Side-chain changes in a minibinder designed against Rof

The starting design was a 74-residue minibinder modelled against a largely helical patch of Rof (Rho-off), a transcriptional antiterminator from Gammaproteobacteria. All structures and binding outcomes described here were computed, not measured.

Target sequence: MSDDNDDHYQAISCADYSRYEMWILHGQRLQLAWRDARGQEYIGLLQPLDLQSRSGQEFLIARPVSGGDTLHIRLDRILRCNPDET

Starting binder sequence: GPPPEEVEVILRLPGGERLPYRATKADAREALRYLRKGGIGVEPEPLGLHAIELVLPDSASPEEIAAVRAILER

Folding the sequences together gives this model.
């Protein structure tokens, strides 16, 4: 069921939050699919760096392995996340 | 039992000494953030499901080492 307001943040589960924490601490690269605030979807291999809370919303701070600027991805806009095999 | 909020962190110092810590995940992330901000370039190495090693390079200063230890000791 989709949310009627795409700007409304919905906190992810504590279990999912902990999974991101350990991926960050392990240095585990992630195959991630996410959307931005305008609904545009992206797929990429990212290095997760940290979790950040601001204004009651939580973000994954991650850097594309291919290069470029660090991304701030709101956790409830992550569509799929799988650890990348190395 | 309840999910652990803690992670085991082995801090490997220049010269090879290994110091064990039991830190919250938040403190471990802060330690990693501190090292990256300082340009130390440390990548964590997994040791297990809830354990990591942070290998400090020879370039880490005594002040940086002390700051990281203080974060992990909280």
């Amino acid at each position: 069921m989709s949310d009627d307001n795409d700007d409304h943040y919905q906190a992810i589960s504590c279990a999912d939050y902990s999974r991101y924490e350990m991926w960050i601490l392990h240095g585990q690269r992630l195959q991630l699919a996410w959307r931005d605030a305008r609904g545009q979807e992206y797929i990429g291999l990212l290095q997760p760096l940290d979790l950040q809370s601001r204004s009651g919303q939580e973000f994954l701070i991650a850097r594309p392995v291919s290069g470029g600027d660090t991304l701030h991805i709101r956790l409830d806009r992550i569509l799929r996340c799988n650890p990348d095999e190395t | 039992g309840p999910p652990p909020e803690e992670v085991e962190v082995i801090l490997r110092l220049p010269g090879g000494e290994r110091l064990p810590y039991r830190a919250t995940k938040a403190d471990a992330r802060e330690a990693l953030r501190y090292l990256r901000k300082g340009g130390i370039g440390v990548e964590p190495e997994p040791l297990g499901l809830h354990a990591i090693e942070l290998v400090l390079p020879d370039s880490a200063s005594p002040e940086e080492i002390a700051a990281v230890r203080a974060i992990l000791e909280r």

The binder's first helix laid K25, A28 and R29 against target L25, while R29 formed salt bridges with target E21 and D50, and R33 also paired with D50. Binder P44 and I52 likewise met target L25, V7 rested on target M22, and P46 and the backbone of G48 engaged target H26. Each variant was made from the best design up to that point, called the baseline.

The first variant, P46H, replaced a proline in the binder's third strand that lay against target H26. Much weaker binding was computed, and the baseline was kept. The variant could not be placed reliably on the target. Proline's compact, rigid ring may have offered H26 a surface that a larger, polar histidine could not.

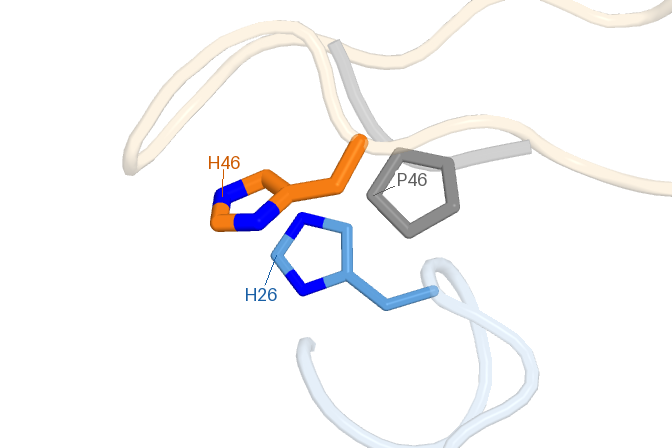
P46H beside target H26, with the old side chain in gray, the new one in orange and the target residue in blue. Each close-up shows one of several predicted models, with close polar atoms joined by dashes; some don't hold up in repeat predictions, and the text doesn't count them.

A51N and I52W changed neighbours in the fourth strand, where the alanine grazed target H26 and the isoleucine pressed on target L25. The result was likely a far poorer binder than the baseline and was set aside. No dependable binding arrangement emerged. Tryptophan may have been too bulky beside L25, although the asparagine could also have contributed.

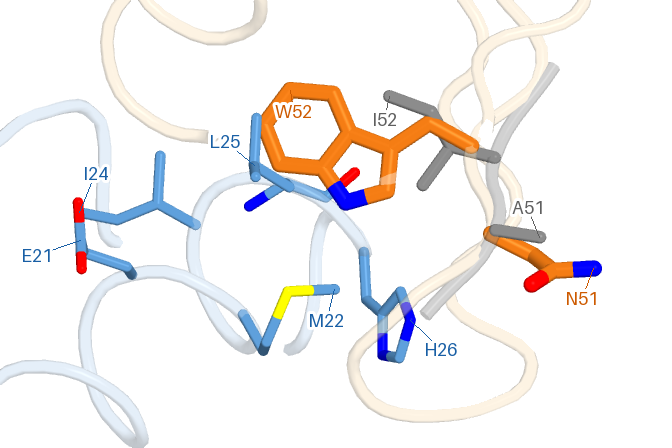
I52W and A51N overlaid on the baseline pose, with target E21, M22, I24, L25 and H26.

The next variant combined H50W, at a loop histidine in marginal contact with target M22, and I52M, at the isoleucine on target L25. Here the changes lowered predicted binding and were not kept. The position of the binder was uncertain, and the cost of a large ring in the loop could not be separated from that of a more flexible side chain in the strand.

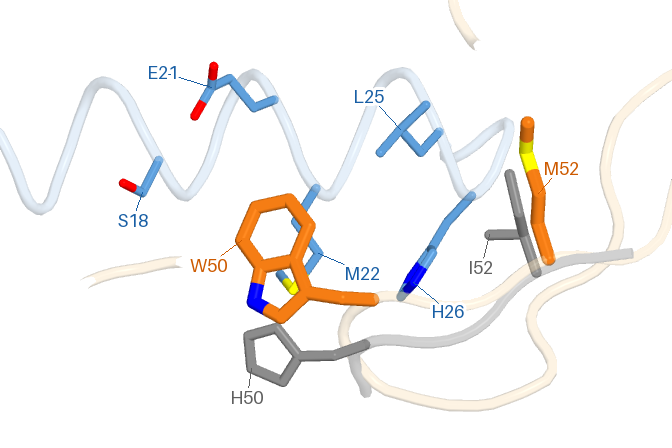
H50W and I52M with target S18, E21, M22, L25 and H26.

V7F and L49M replaced the first-strand valine on target M22 and a binder loop leucine that only brushed target M22 and H26. Introducing them gave a large improvement in predicted binding, and this variant became the baseline. F7 reached target L25 as well as M22, and M49 made a backbone hydrogen bond to target H26. Along the binder's helix, K25 gained a salt bridge to target E21 but left M22, R29 shifted its packing from target I24 to E21, L32 settled on I24, and A28 drew away from target L25. The phenyl ring plausibly covered the hydrophobic patch better than valine had, though this variant could not apportion the gain between the changes.

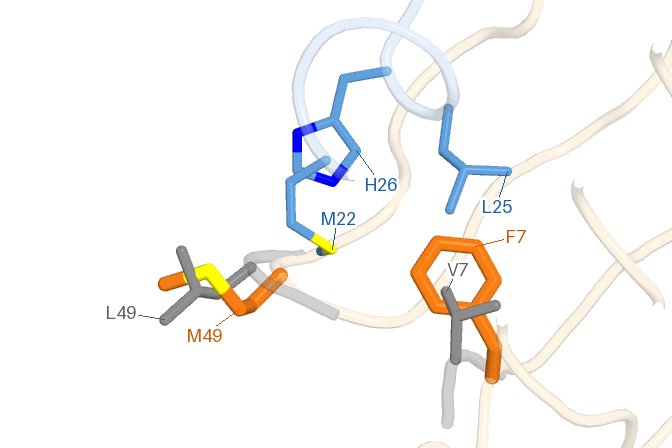
V7F and L49M with target M22, L25 and H26.

K25P removed the helical lysine that paired with target E21 and lay along L25, while P44V replaced the loop proline resting on target L25 and G27. Against the target, this form was predicted to perform far worse than the baseline, and it was dropped. It had no well-defined bound position. A proline can neither form the salt bridge nor donate a backbone hydrogen bond in the helix, and the valine may also have loosened the loop.

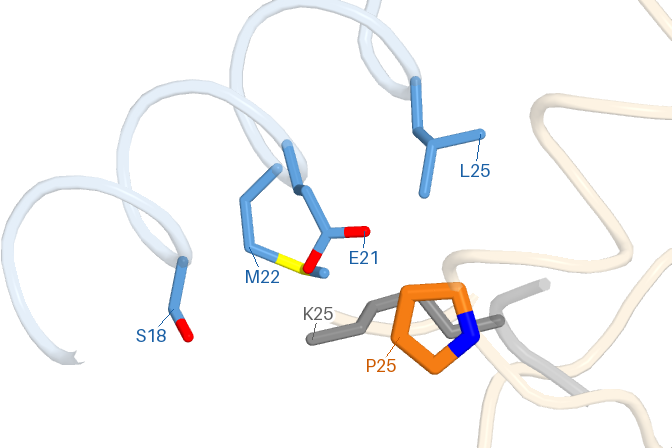
K25P with target S18, E21, M22 and L25.

I52R altered only the binder isoleucine that had sat against target L25. The computed verdict was a large loss, so isoleucine stayed. No trustworthy complex was obtained, but a long, charged side chain would be expected to suit a leucine surface poorly, since burying its charge is costly.

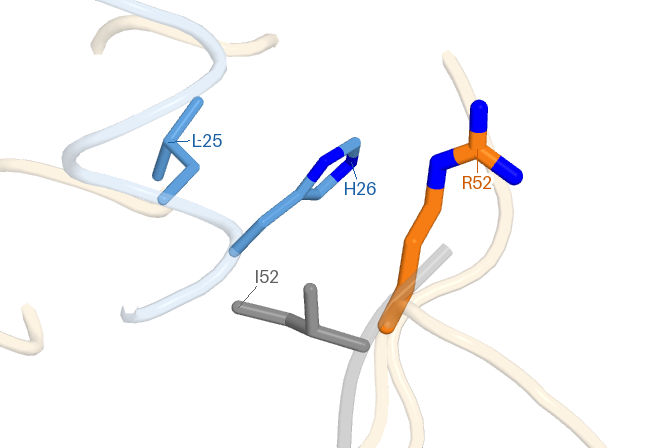
I52R overlaid on the baseline pose, with target L25 and H26.

A28V and L32K both lay in the binder's first helix, where the alanine scarcely reached target L25 and the leucine leaned on target I24. Binding was computed to be much weaker, and neither change was retained. The binder found no convincing placement. Lysine may have spoiled a hydrophobic contact, and valine may have crowded the helix face.

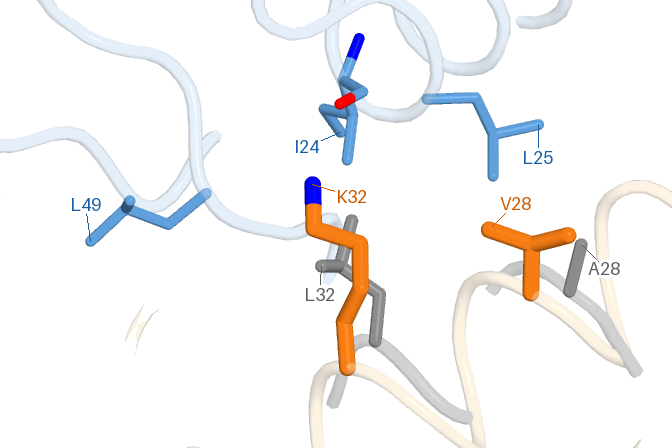
L32K and A28V overlaid on the baseline pose, with target I24, L25 and L49.

F7Y added a hydroxyl to the binder ring that spanned target M22 and L25. This was likely a poorer binder than the baseline, and phenylalanine remained. Y7 still met L25 but no longer lay on M22, suggesting that the polar hydroxyl moved the ring off part of the nonpolar patch.

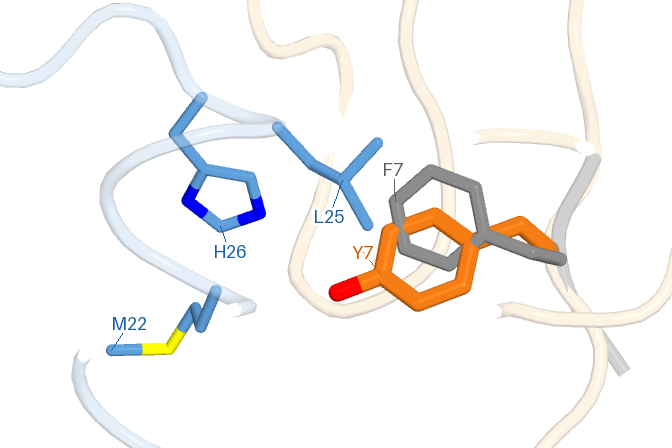
F7Y with target M22, L25 and H26.

R29E and R36E reversed two charges on the binder's helix. R29 had formed salt bridges with target E21 and D50, touched L25 and L51, and hydrogen-bonded to the L51 backbone; R36 had lain on target L49 and bonded to its backbone. Here the changes sharply lowered predicted binding and were rejected. No reliable complex was modelled. Glutamates cannot donate those hydrogen bonds and were probably repelled by the target's acidic side chains.

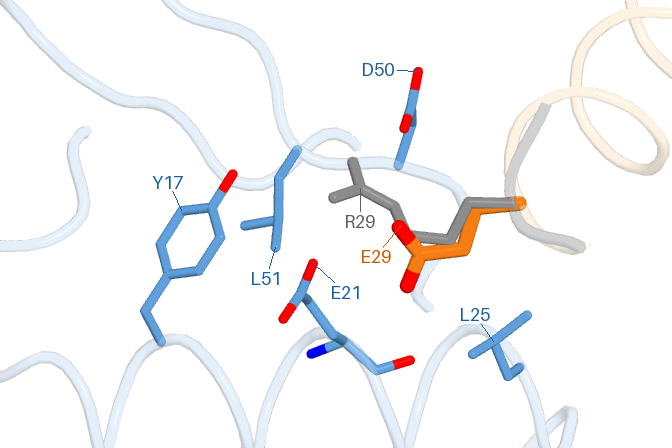
R29E overlaid on the baseline pose, with target Y17, E21, L25, D50 and L51.

A28F put an aromatic ring in place of the helical alanine at the edge of target L25. Introducing it brought a steep decline in predicted binding, and the baseline stood. The bound arrangement was unresolved. Although the alanine made little contact, there may have been no room around it for a ring.

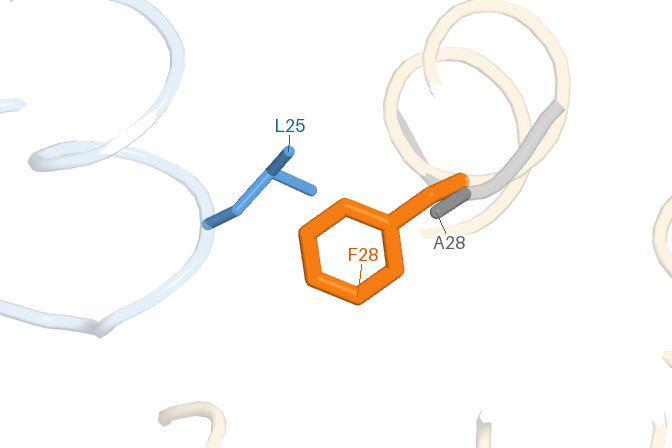
A28F overlaid on the baseline pose, with target L25.

F7I exchanged the ring on target M22 and L25 for a branched side chain, and G48E replaced a third-strand glycine that by then only skimmed target H26. This form was predicted to perform worse than the baseline and was not carried forward. I7 kept L25 but lost M22, while E48 stayed at the fringe of H26. Binder K25 lost its salt bridge to target E21 and met M22, and R29 took over from L32 against target I24. The reduced coverage at position 7 resembled that of tyrosine and offered a plausible, though not isolated, cause.

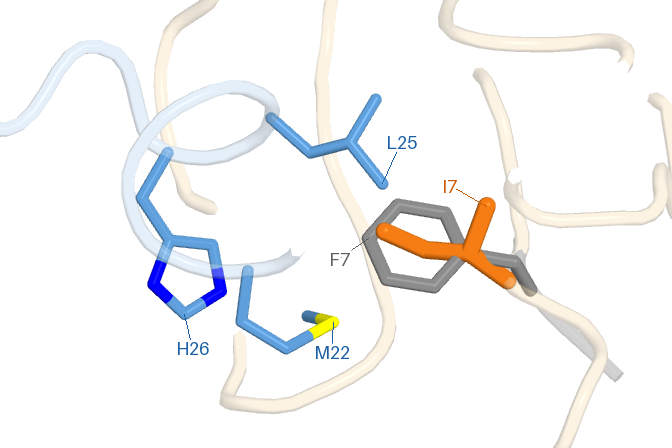
F7I with target M22, L25 and H26.

A28V was then made alone, modestly enlarging the binder alanine that lightly touched target L25. The prediction was a heavy loss, and alanine was kept. The variant could not be positioned with confidence. Valine was thus sufficient for a large predicted loss without L32K. Together with A28F, this suggested a tight space at position 28, with valine's low preference for helices perhaps adding to the cost.

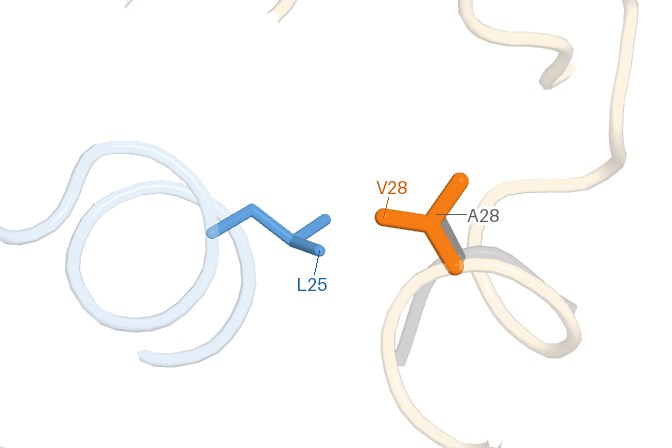
A28V overlaid on the baseline pose, with target L25.

P46D and M49L changed binder residues that both engaged target H26, the proline through packing and the methionine through a backbone hydrogen bond. Far weaker binding was computed, and the pair was discarded. There was no dependable structure to inspect. Loss of the proline was a reasonable suspect given P46H, but the return to leucine may have mattered too.

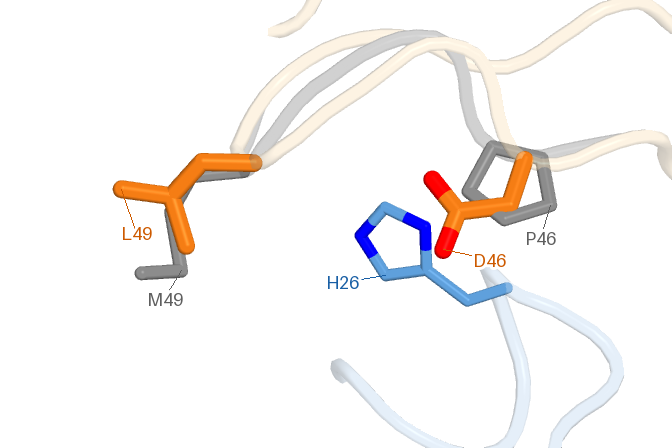
M49L and P46D with target H26.

R29A cut back the binder arginine that bridged target E21 and D50 and also contacted L25 and L51. The variant was likely a poorer binder than the baseline, so arginine stayed. A29 retained only a faint contact with target L25, and the missing salt bridges and hydrogen bond probably explained the decline. It was milder than the one predicted when R29 and R36 both became glutamate.

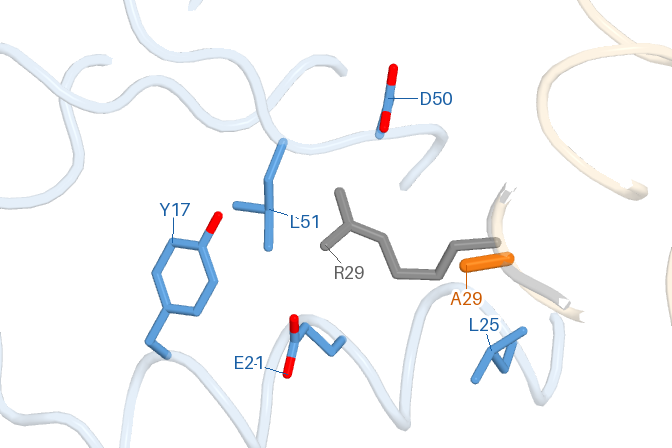
R29A with target Y17, E21, L25, D50 and L51.

L32T and I52Y replaced the binder leucine on target I24 and the isoleucine on target L25. Here the changes greatly lowered modelled binding, leaving the baseline in place. No clear binding mode emerged. Threonine may have been too short and polar, or tyrosine too large; every replacement of I52 had so far accompanied a predicted loss, but only arginine was tested alone.

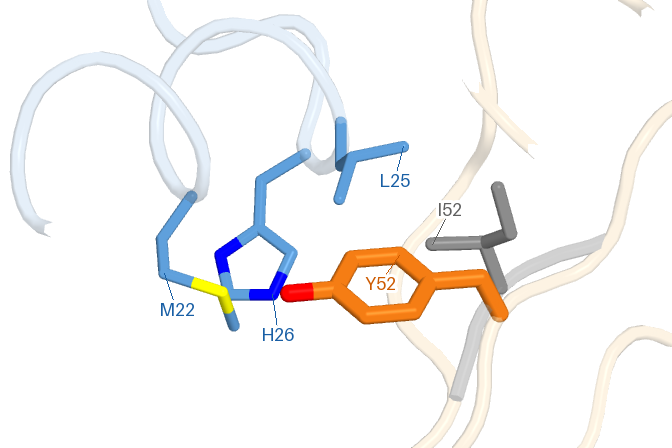
I52Y overlaid on the baseline pose, with target M22, L25 and H26.

R36H shortened the helical arginine that lay along target L49 and hydrogen-bonded to its backbone. Introducing it produced a large decline in expected binding, and it was not retained. The binder's placement became unreliable. Histidine, shorter and mostly uncharged, probably could neither reach that backbone nor complement the adjacent target D50.

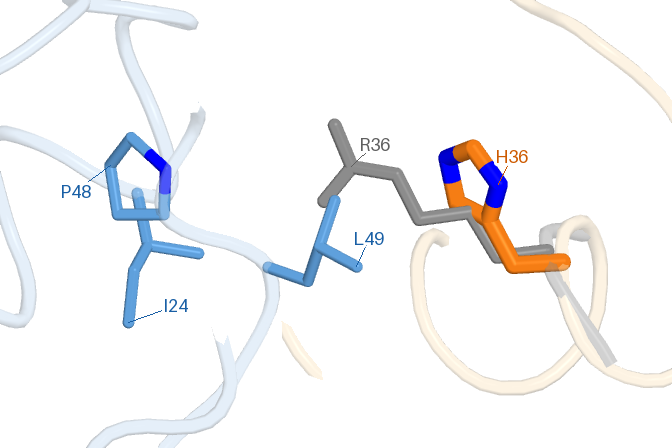
R36H overlaid on the baseline pose, with target I24, P48 and L49.

G48E was next paired with V55S. The glycine had hardly touched target H26, and the fourth-strand valine had no persistent contact with Rof. Against the target, this form was predicted to perform better, and it became the baseline. E48 remained marginal to H26 and S55 made no lasting contact, while binder L32 moved from target I24 to L25. These contacts did not clearly explain the gain or assign it to either change. The result did, however, point further toward F7I as the cause of the earlier loss involving G48E.

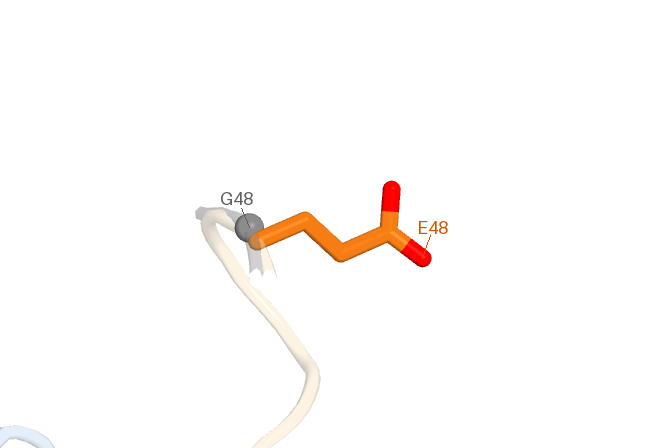
G48E, with no target residue near enough to be drawn.

G38R replaced a glycine in the binder's first helix that had no stable contact with the target. The computed verdict was a gain, and the change joined the baseline. R38 did not steadily touch Rof either, and binder K25 lost its salt bridge to target E21, so the contacts did not account for the result. Arginine may have stabilised the helix relative to glycine, or added a longer-range attraction to the acidic site.

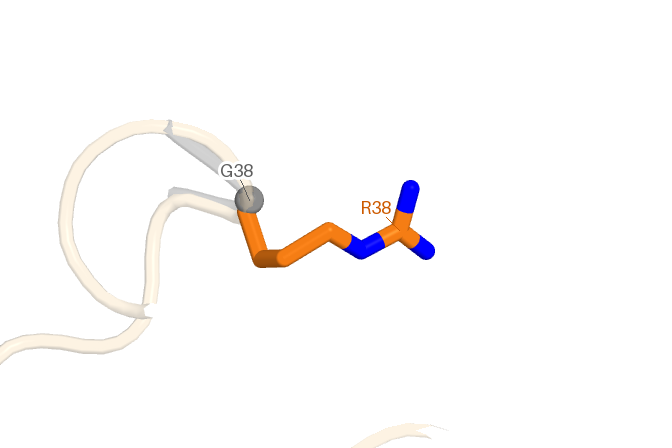
G38R, with no target residue close enough to appear.

F7V and P44V placed valines where the binder's phenylalanine had covered target M22 and L25 and its loop proline had met target L25, H26 and G27. Much weaker binding was computed, and the baseline was unchanged. V7 touched only M22 and V44 only H26. Binder P3 and K25 picked up target S18 and A28 met L25, but R29 lost its packing on target E21 and its bond to the L51 backbone, and M49 lost its bond to target H26. Withdrawal of both side chains from L25 may have let the binder shift on the site.

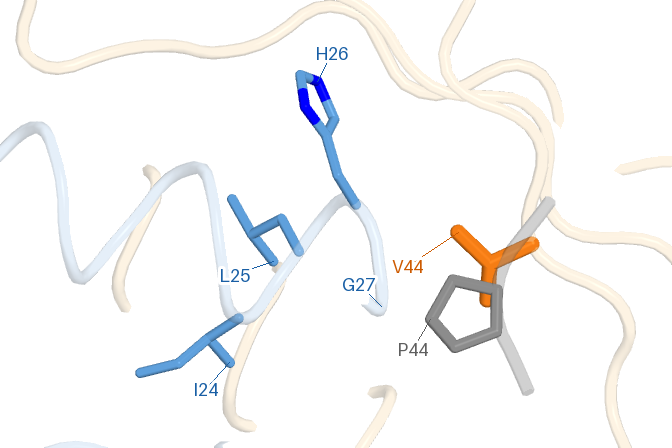
P44V with target I24, L25, H26 and G27.

The best design overall carried V7F, G38R, G48E, L49M and V55S. It was predicted to bind far better than the starting design, and its interface was modelled with confidence.

Final binder sequence: GPPPEEFEVILRLPGGERLPYRATKADAREALRYLRKRGIGVEPEPLEMHAIELSLPDSASPEEIAAVRAILER

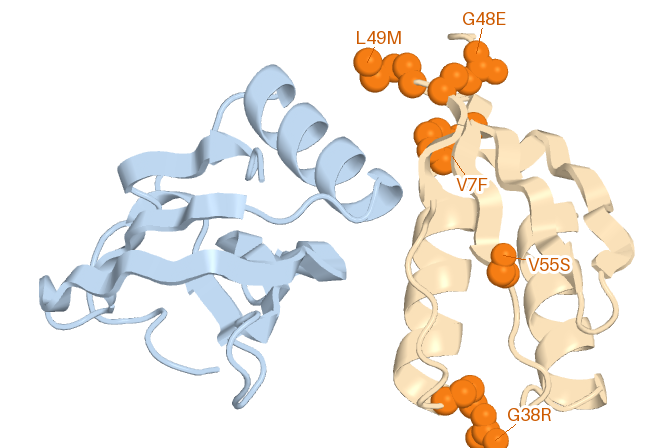
The whole final complex, with the target in pale blue, the binder in pale orange and the side chains that differ from the start as orange spheres.

Taken together, the predictions favored a binder that surrounded target M22 and L25 with closely fitting nonpolar groups. Phenylalanine suited binder position 7, being the only residue tried there that covered both. The preferred design also kept isoleucine at 52, a small alanine at 28, leucine at 32 and lysine at 25, although the last two were never changed alone. Around target H26, the predictions favored prolines at binder positions 44 and 46 and methionine at 49, with the most direct evidence for P46. Facing target E21, D50 and the backbone of L49 and L51, they favored long, positively charged hydrogen-bond donors: R29 and R36, accompanied by the untested R33. In the final model, all of these arginines formed salt bridges with target D50.

The predictions argued against enlarging binder position 28, placing a charge or probably a large ring at 52, adding a hydroxyl or a smaller branched side chain at 7, replacing the interface prolines, and shortening or reversing the charge of R29 and R36. They left more freedom at binder positions 38, 48 and 55, where polar or charged residues accompanied better predicted binding with little or no direct contact with Rof.